# Mutating a minibinder against a bacterial transposase family protein

The target is a transposase family protein from bacteria.

Target sequence: MKNIHPNISLSAAENRNVYRDGIELLLGRVSLLSGKDRVLMTMYLENGNTFYQMAQLVGVNEVTIARRIQKITRRLMEGEYIECLRNRDKFNRKEMNIARDYFLGGLSIKKIAVKRKMSYYGVRERVNKIRKTIRKLKN

Starting binder sequence: MEELKKELKELIEEYFRLVKEKERLPKYIEKREKEIEAIKDEEKREKLKKKSKWENLYRALSIHSKFKRIKNLIKEILEEIEKLEQ

Computed backbone of the complex, before any changes:
């Protein structure tokens, strides 16, 4: 079966069409993810795997998978890491790495401190600074 | 062979049911948005607006994932049928 996607005969006046705009944006941002989250989103959006199949692979129930997919989706669509990328010139590389770990990956400050070989306080201070900077940019 | 052809027919029928489901989604979203905009309580209206936005996206993702699955299954069956006809 050749690539028979429904034509975009949906009304252009229906706004930018949440279906197409949201899906295309998410697909383009999947590469920002790493580890398990990237695998889950690839399984779901590129392979068409069911939550049941994904749950069996990871060893959790389907509700846990569904909640994780929704959380990843929200972070990729409107998360603080995306705001950091939009305002890349306001953040150095260390801050971008921490933002990715914390705001996109959802790692705890303790885990980031171990991963990045920083003190707990150092990571927390940077997370707070990033959050404050983002709030100022949103007015 | 007959079993593969029957399965293929069922998948093609499901594919077109998904096409119709995708075509209905914009109308469903519009209707829901109008219902929410009619809510007089501003706090309740804005809360439901935000919740509905995410729910609509999740529906779109589900439909997208189902298309990926069905297209893959159809492709696999067509490849098997082709092998058997050789």
């Amino acid at each position: 079966m050749k690539n028979i996607h429904p034509n975009i005969s949906l009304s252009a006046a229906e706004n930018r069409n949440v279906y197409r705009d949201g899906i295309e944006l998410l697909l383009g941002r999947v590469s920002l993810l790493s580890g398990k989250d990237r695998v889950l989103m690839t399984m779901y959006l590129e392979n068409g795997n069911t939550f049941y199949q994904m749950a069996q692979l990871v060893g959790v129930n389907e509700v846990t998978i569904a909640r994780r997919i929704q959380k990843i989706t929200r972070r990729l669509m409107e998360g603080e890491y995306i705001e950091c990328l939009r305002n890349r010139d306001k953040f150095n590389r260390k801050e971008m790495n921490i933002a990715r770990d914390y705001f996109l990956g959802g790692l705890s400050i303790k885990k980031i401190a171990v991963k990045r070989k920083m003190s707990y306080y150092g990571v927390r201070e940077r997370v707070n600074k990033i959050r404050k900077t983002i709030r100022k940019l949103k007015n | 062979m007959e079993e593969l052809k029957k399965e293929l027919k069922e998948l093609i029928e499901e594919y077109f049911r998904l096409v119709k489901e995708k075509e209905r989604l914009p109308k469903y979203i519009e209707k829901r948005e109008k219902e929410i905009e009619a809510i007089k309580d501003e706090e309740k209206r804005e809360k439901l607006k935000k919740k509905s936005k995410w729910e609509n996206l999740y529906r779109a993702l589900s439909i997208h994932s189902k298309f990926k699955r069905i297209k893959n299954l159809i492709k696999e069956i067509l490849e098997e049928i082709e092998k058997l006809e050789q």

All structures and effects described here come from a predictive model rather than from measurement, and real binding may differ.

## Leu25Ile, Tyr58Leu and Lys68Asn

How do these three mutations change the starting binder?

They are expected to reduce affinity, and the candidate has no reliable placement on the target. Binder Tyr58 originally packs against target Gln70 and Thr73 and hydrogen-bonds to Arg74, while binder Lys68 rests on target Glu46. Leucine cannot form that bond, and asparagine is shorter than lysine and uncharged. Either loss could matter, more plausibly than the change at Leu25, which has no steady contact.

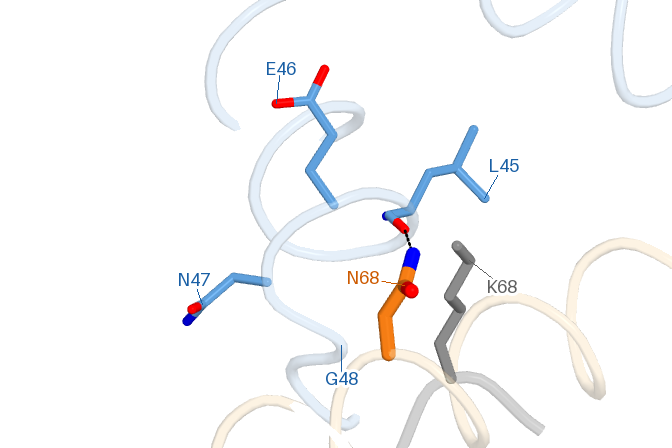
Lys68Asn near target Leu45, Glu46, Asn47 and Gly48, with the old side chain gray, the new one orange and target residues blue. Throughout, dashed lines are the polar contacts of just the one model drawn; the text goes by what most predictions agree on, which may be fewer bonds.

## Val19Ile, Leu25Phe and Tyr58Arg

What happens when arginine at 58 accompanies two changes in the binder's first helix?

The candidate scores far below the starting design, which remains the current lead. Binder Val19 and Leu25 make no consistent contact, so suspicion falls on Tyr58Arg, which would put a positive charge beside target Arg74. With no dependable pose, repulsion is only an inference.

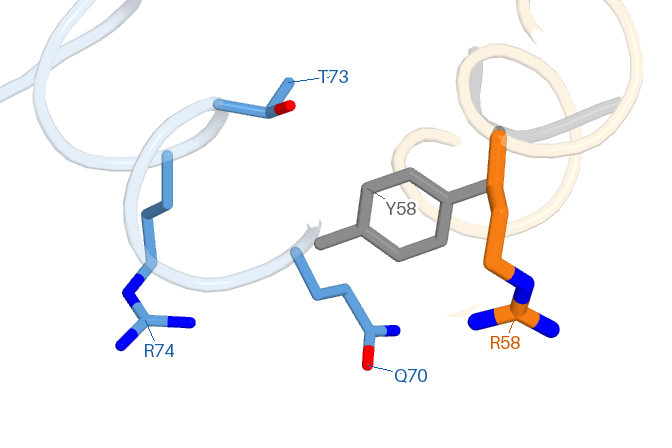
Tyr58Arg beside target Gln70, Thr73 and Arg74.

## Pro26Asn, Trp54Glu and Phe67Tyr

How does the binder fare with these more polar side chains?

Predicted affinity falls sharply, and the binding position becomes uncertain. Of the three original residues, only Trp54 steadily touches the target, covering Arg74, Met77 and Glu78. Glutamate would remove that broad nonpolar surface and bring a like charge near Glu78, a likely cause, though not one tested alone.

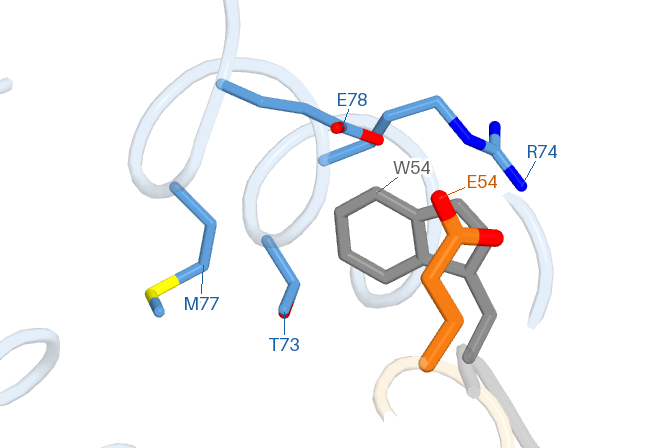
Trp54Glu with target Thr73, Arg74, Met77 and Glu78.

## Ile74Thr

Does a smaller, polar residue at binder position 74 matter?

The candidate scores about level with the current lead and is not kept. Neither isoleucine nor threonine makes a lasting target contact from this spot in the second helix, which fits the lack of effect.

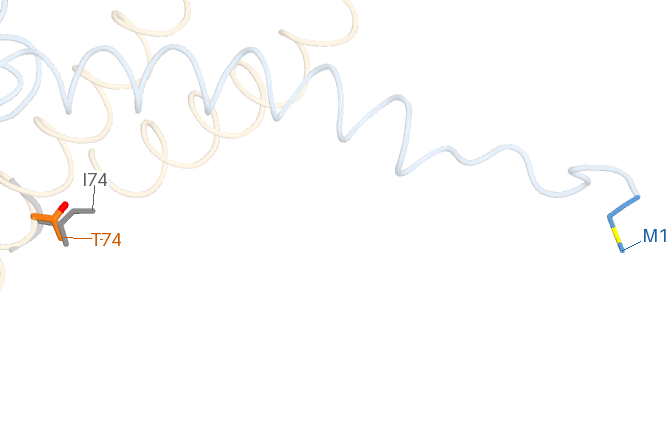
Ile74Thr shown with target Met1.

## Leu25Glu, Leu61Arg and Lys68Gln

What follows from adding charges at 25 and 61 while removing one at 68?

A large drop in affinity is expected, with no convincing pose. Binder Leu61 normally sits against target Ile23, Leu26 and Leu45, a hydrophobic patch ill suited to arginine's charge. Lys68Gln also removes a positive charge next to target Glu46, so the blame cannot be assigned to one mutation.

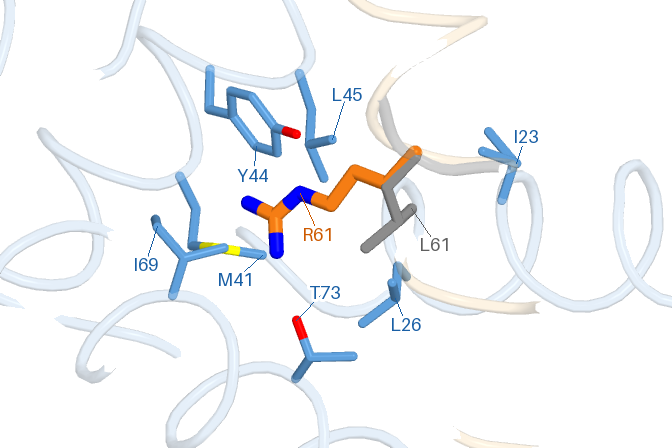
Leu61Arg, overlaid on the earlier design's pose, among target Ile23, Leu26, Tyr44 and Leu45.

## Leu61Gln

What does an uncharged polar residue do at position 61?

On its own, it puts the candidate far below the current lead, again without a trustworthy pose. Glutamine's amide needs hydrogen-bond partners, which the side chains of target Ile23, Leu26 and Leu45 cannot supply. This suggests that the site needs nonpolar packing, and that avoiding charge is not enough.

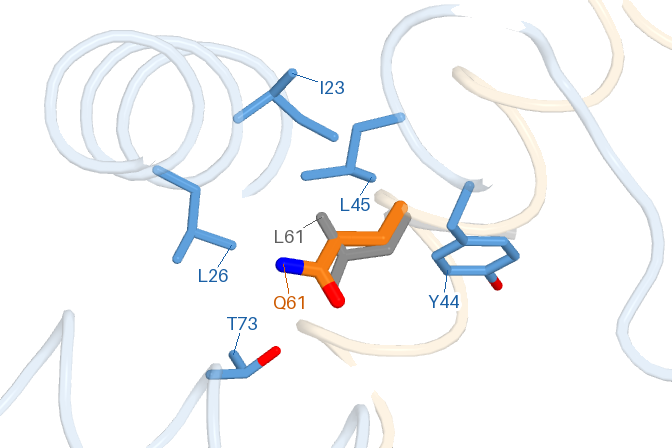
Leu61Gln, overlaid on the earlier design's pose, near target Ile23, Leu26, Tyr44 and Leu45.

## Ser62Ala

Does removing the hydroxyl from binder Ser62 make a difference?

Predicted affinity is essentially unchanged, and the current lead stands. Serine and alanine both only graze target Tyr44, so the hydroxyl appears to contribute little.

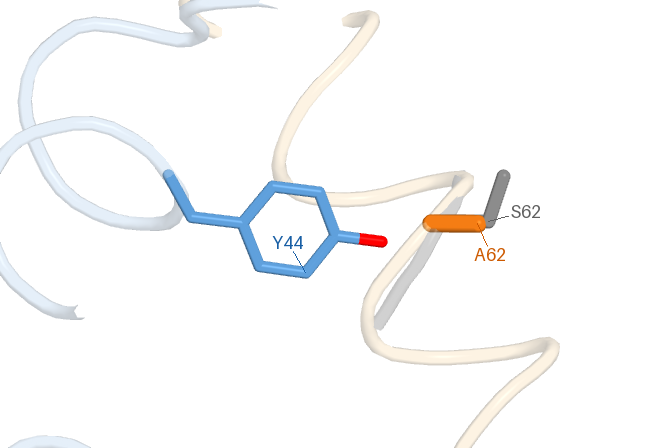
Ser62Ala next to target Tyr44.

## Glu30Lys

What is the effect of reversing this charge in the binder's first helix?

The candidate scores about the same as the current lead, so Glu30 stays. In this pose, neither side chain engages the target consistently.

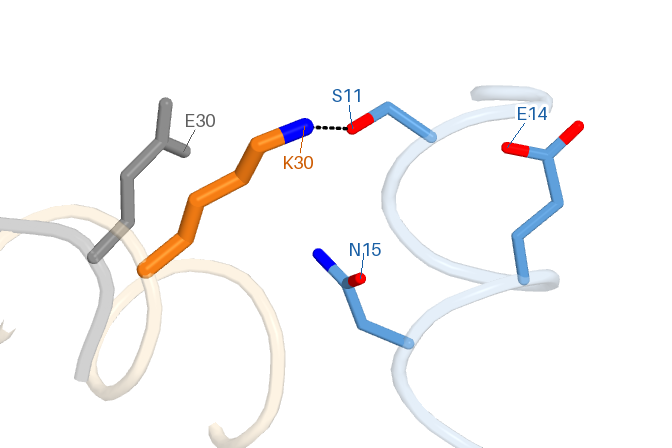
Glu30Lys with target Ser11, Glu14 and Asn15.

## Lys22Ile, Trp54Glu and Tyr58Lys

How does the binder respond when two aromatic residues become charged and Lys22 becomes isoleucine?

These mutations are expected to reduce affinity greatly, and no clear pose emerges. Binder Lys22 has no steady contact, but Trp54 and Tyr58 together cover the target helix from Gln70 to Glu78. Losing both rings probably strips away much of that packing, and lysine at 58 may also repel target Arg74.

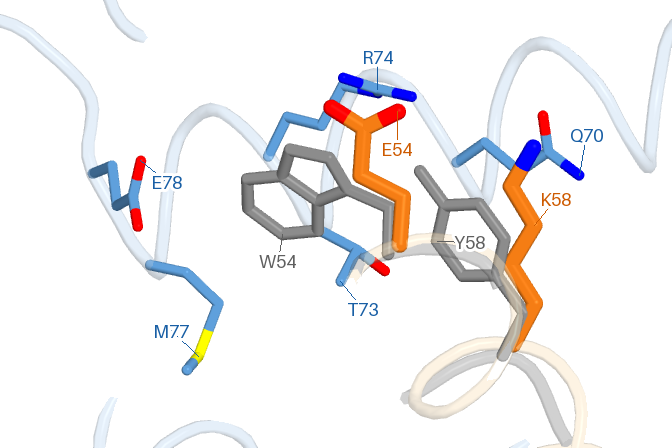
Trp54Glu and Tyr58Lys, overlaid on the earlier design's pose, facing target Gln70, Thr73, Arg74, Met77 and Glu78.

## Leu57Phe

What does a larger hydrophobic side chain do at binder position 57?

It is expected to enhance affinity, and this candidate becomes the current lead. Leucine reaches only target Gly22 and Met77, whereas phenylalanine also meets Tyr19, Ile23, Leu26 and Thr73. Glycine has no side chain, so the ring probably fills room that leucine leaves empty between two target helices. The pose shifts, and binder Leu61 loses touch with target Leu45.

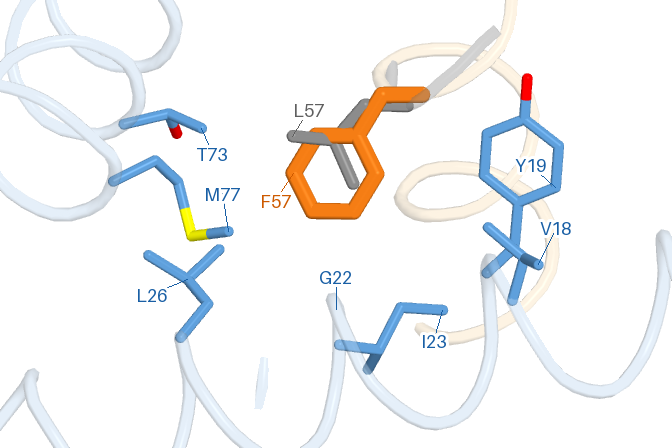
Leu57Phe among target Tyr19, Gly22, Ile23, Leu26, Thr73 and Met77.

## Asn56Ser, Phe57Leu and Tyr58Leu

What comes of shrinking three consecutive binder residues?

The candidate lands far below the current lead and cannot be placed with confidence. Phe57Leu undoes the previous gain, Asn56Ser shortens a residue lying against target Tyr19, and Tyr58Leu removes the ring on Gln70 and Thr73. The losses may add up, but their shares are unknown.

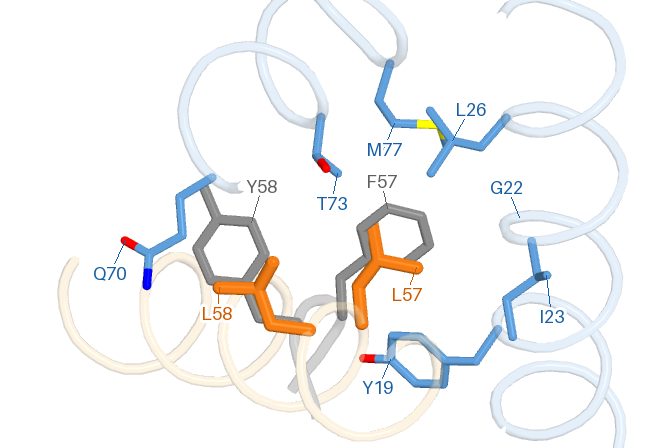
Phe57Leu and Tyr58Leu with target Tyr19, Gly22, Ile23, Leu26, Gln70, Thr73 and Met77.

## Tyr58Met

How does methionine compare with tyrosine at position 58?

It scores above the current lead and is carried forward. Methionine keeps the packing on target Gln70 and Thr73 without the hydrogen bond to Arg74, so that bond is dispensable here. Binder Leu61 regains target Leu45 and adds Tyr44, while binder Trp54 trades target Glu78 for Thr73. An unbranched, flexible, nonpolar chain may let its neighbors settle more closely, which branched leucine or a charged residue might not.

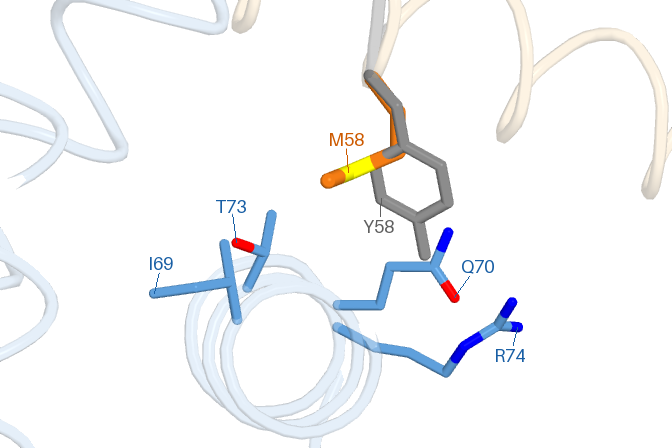
Tyr58Met beside target Ile69, Gln70, Thr73 and Arg74.

## Lys22Asp, Glu23Lys and Leu25Phe

What do these mutations in the binder's first helix bring?

Together they are expected to enhance affinity, making this the current lead. None of the old residues has a steady contact, but in a shifted pose Asp22 touches target Ala13 and Phe25 packs on target Tyr19. Binder Lys23 remains unengaged, and Trp54 lets go of target Met77. Recruiting the first helix plausibly explains the gain, though no single mutation can claim it.

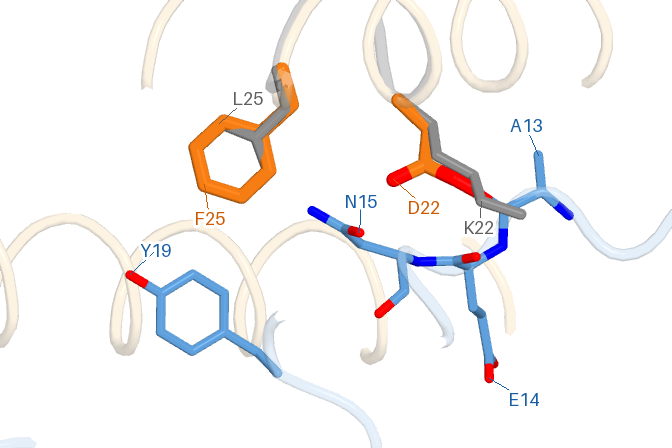
Lys22Asp and Leu25Phe near target Ala13, Glu14, Asn15 and Tyr19, with the old binder overlaid on the new pose.

## Trp54Phe

Does the size of the ring at binder position 54 matter?

Little change in affinity is expected, and the current lead keeps tryptophan. Phenylalanine preserves the packing on target Thr73 and Arg74 and adds Gln70. Either ring seems adequate, in contrast to glutamate, which appears only in much lower-scoring candidates.

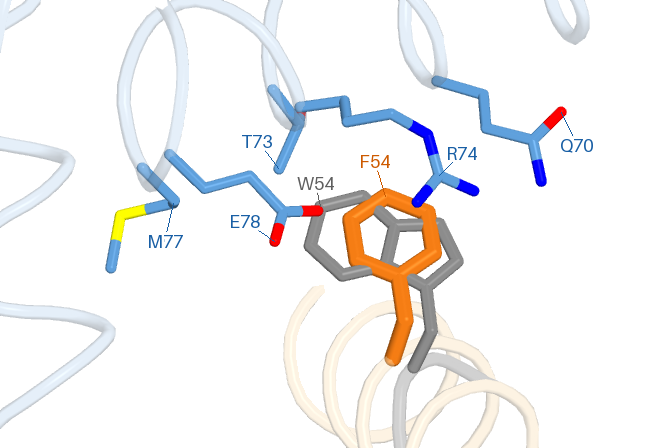
Trp54Phe with target Gln70, Thr73, Arg74, Met77 and Glu78.

## Ile29Val, Phe57Met and Lys68His

How does methionine at 57 fare alongside valine at 29 and histidine at 68?

The candidate scores below the current lead and is dropped. Met57 holds target Tyr19, Gly22 and Ile23 but misses Leu26, Thr73 and Met77, which phenylalanine reaches. Binder Val29 packs on target Tyr19 and His68 hydrogen-bonds to the backbone of target Glu46, where their predecessors make only glancing contact. Binder Lys53 also forms a salt bridge with target Glu78, and Trp54 returns to Met77 and Glu78. The thinner packing at 57 may outweigh all these additions.

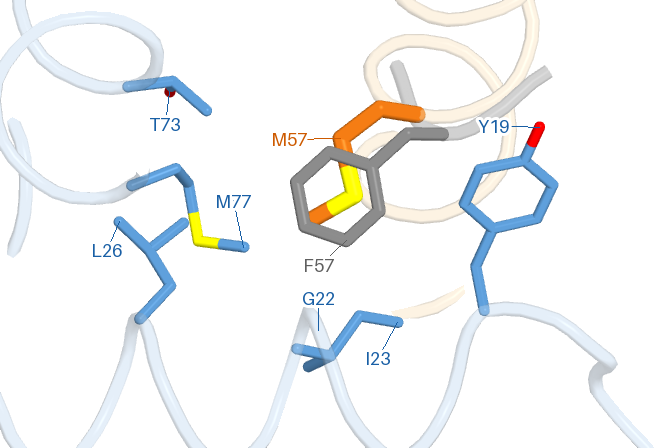
Phe57Met among target Tyr19, Gly22, Ile23, Leu26, Thr73 and Met77.

## Pro26Leu, Trp54Phe and Ser62Ala

What happens when Pro26Leu joins two mutations already tried singly?

Predicted affinity rises, and all three enter the current lead. The pose shifts, and binder Leu26 packs on target Arg16, where proline has no steady contact. Binder Asp22 gains a salt bridge to Arg16 and both packs against and hydrogen-bonds to target His5. Phe54 again adds target Gln70, and Ala62 still only brushes Tyr44. Since those two are neutral in earlier candidates, Pro26Leu is the likeliest contributor, perhaps also by regularizing the helix, but it is never tested alone.

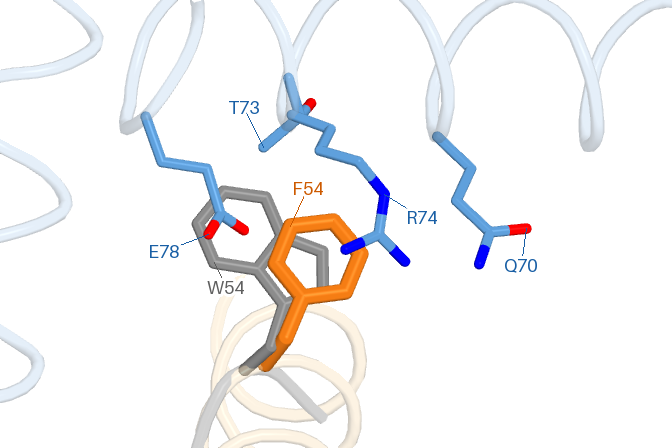
Trp54Phe near target Gln70, Thr73, Arg74 and Glu78, with the old binder overlaid on the new pose.

## Val19Ala, Glu33Gln and Ser65Gly

What results from trimming two side chains and neutralizing a third?

The combination is expected to reduce affinity and is not kept. Binder Ser65 packs on target Tyr44 and hydrogen-bonds to its backbone, whereas glycine only skims Tyr44 and Gly48 and may loosen the helix. Ala19 exchanges valine's packing on target Ile4 for a backbone hydrogen bond to His5, and Gln33 keeps the bond to target Asn15. Binder Phe57 and Met58 lose target Tyr19 and Ile69, respectively, while binder Phe67 and Lys68 gain Ile4 and Glu46. Ser65Gly is a plausible but unproven cause.

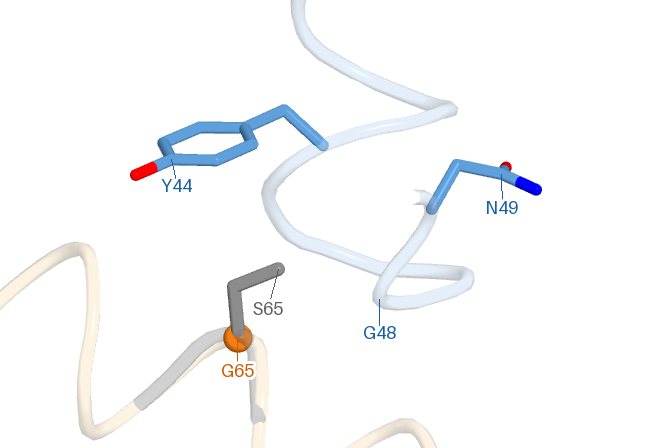
Ser65Gly beside target Tyr44, Gly48 and Asn49.

## The overall best design

The best design carries Lys22Asp, Glu23Lys, Leu25Phe, Pro26Leu, Trp54Phe, Leu57Phe, Tyr58Met and Ser62Ala. It scores far above the start, with a confidently modelled interface.

Final binder sequence: MEELKKELKELIEEYFRLVKEDKRFLKYIEKREKEIEAIKDEEKREKLKKKSKFENFMRALAIHSKFKRIKNLIKEILEEIEKLEQ

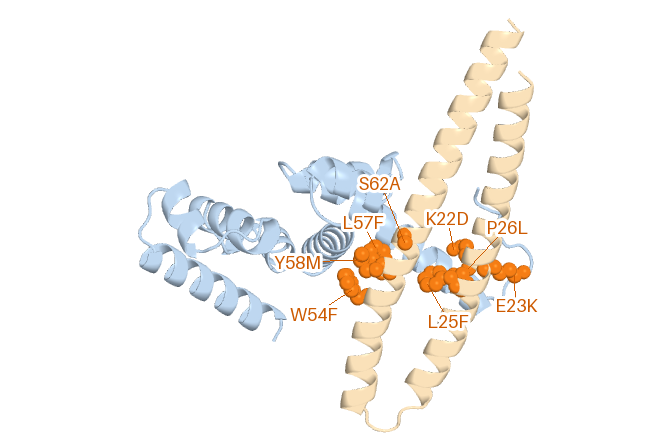
The final complex, with the target pale blue, the binder pale orange and side chains that differ from the start as orange spheres.

## What this target wants from a binder

The predictions favor a nonpolar core on the binder's second helix. Phenylalanine at 57 spans the target from Tyr19 and Gly22 to Thr73 and Met77, and leucine at 61 covers Ile23, Leu26, Tyr44 and Leu45. Flexible methionine at 58 and an aromatic ring at 54 suit the target helix around Gln70, Thr73 and Arg74. At the edge, binder His64, Ser65 and Asn72 hydrogen-bond to the target backbone at Leu45, Tyr44 and Asn47, respectively.

The predictions also favor engaging the first helix. Binder Asp22 and Leu26 meet target Arg16, while binder Val19, Lys23, Glu30 and Glu33 reach the target's N-terminal stretch from Ile4 to Asn15.

The clearest things to avoid are a polar residue at binder position 61 and a return to leucine at 57. Charges at 54 or 58, leucine at 58, methionine at 57 and glycine at 65 also look unfavorable, although that evidence comes only from combined mutations.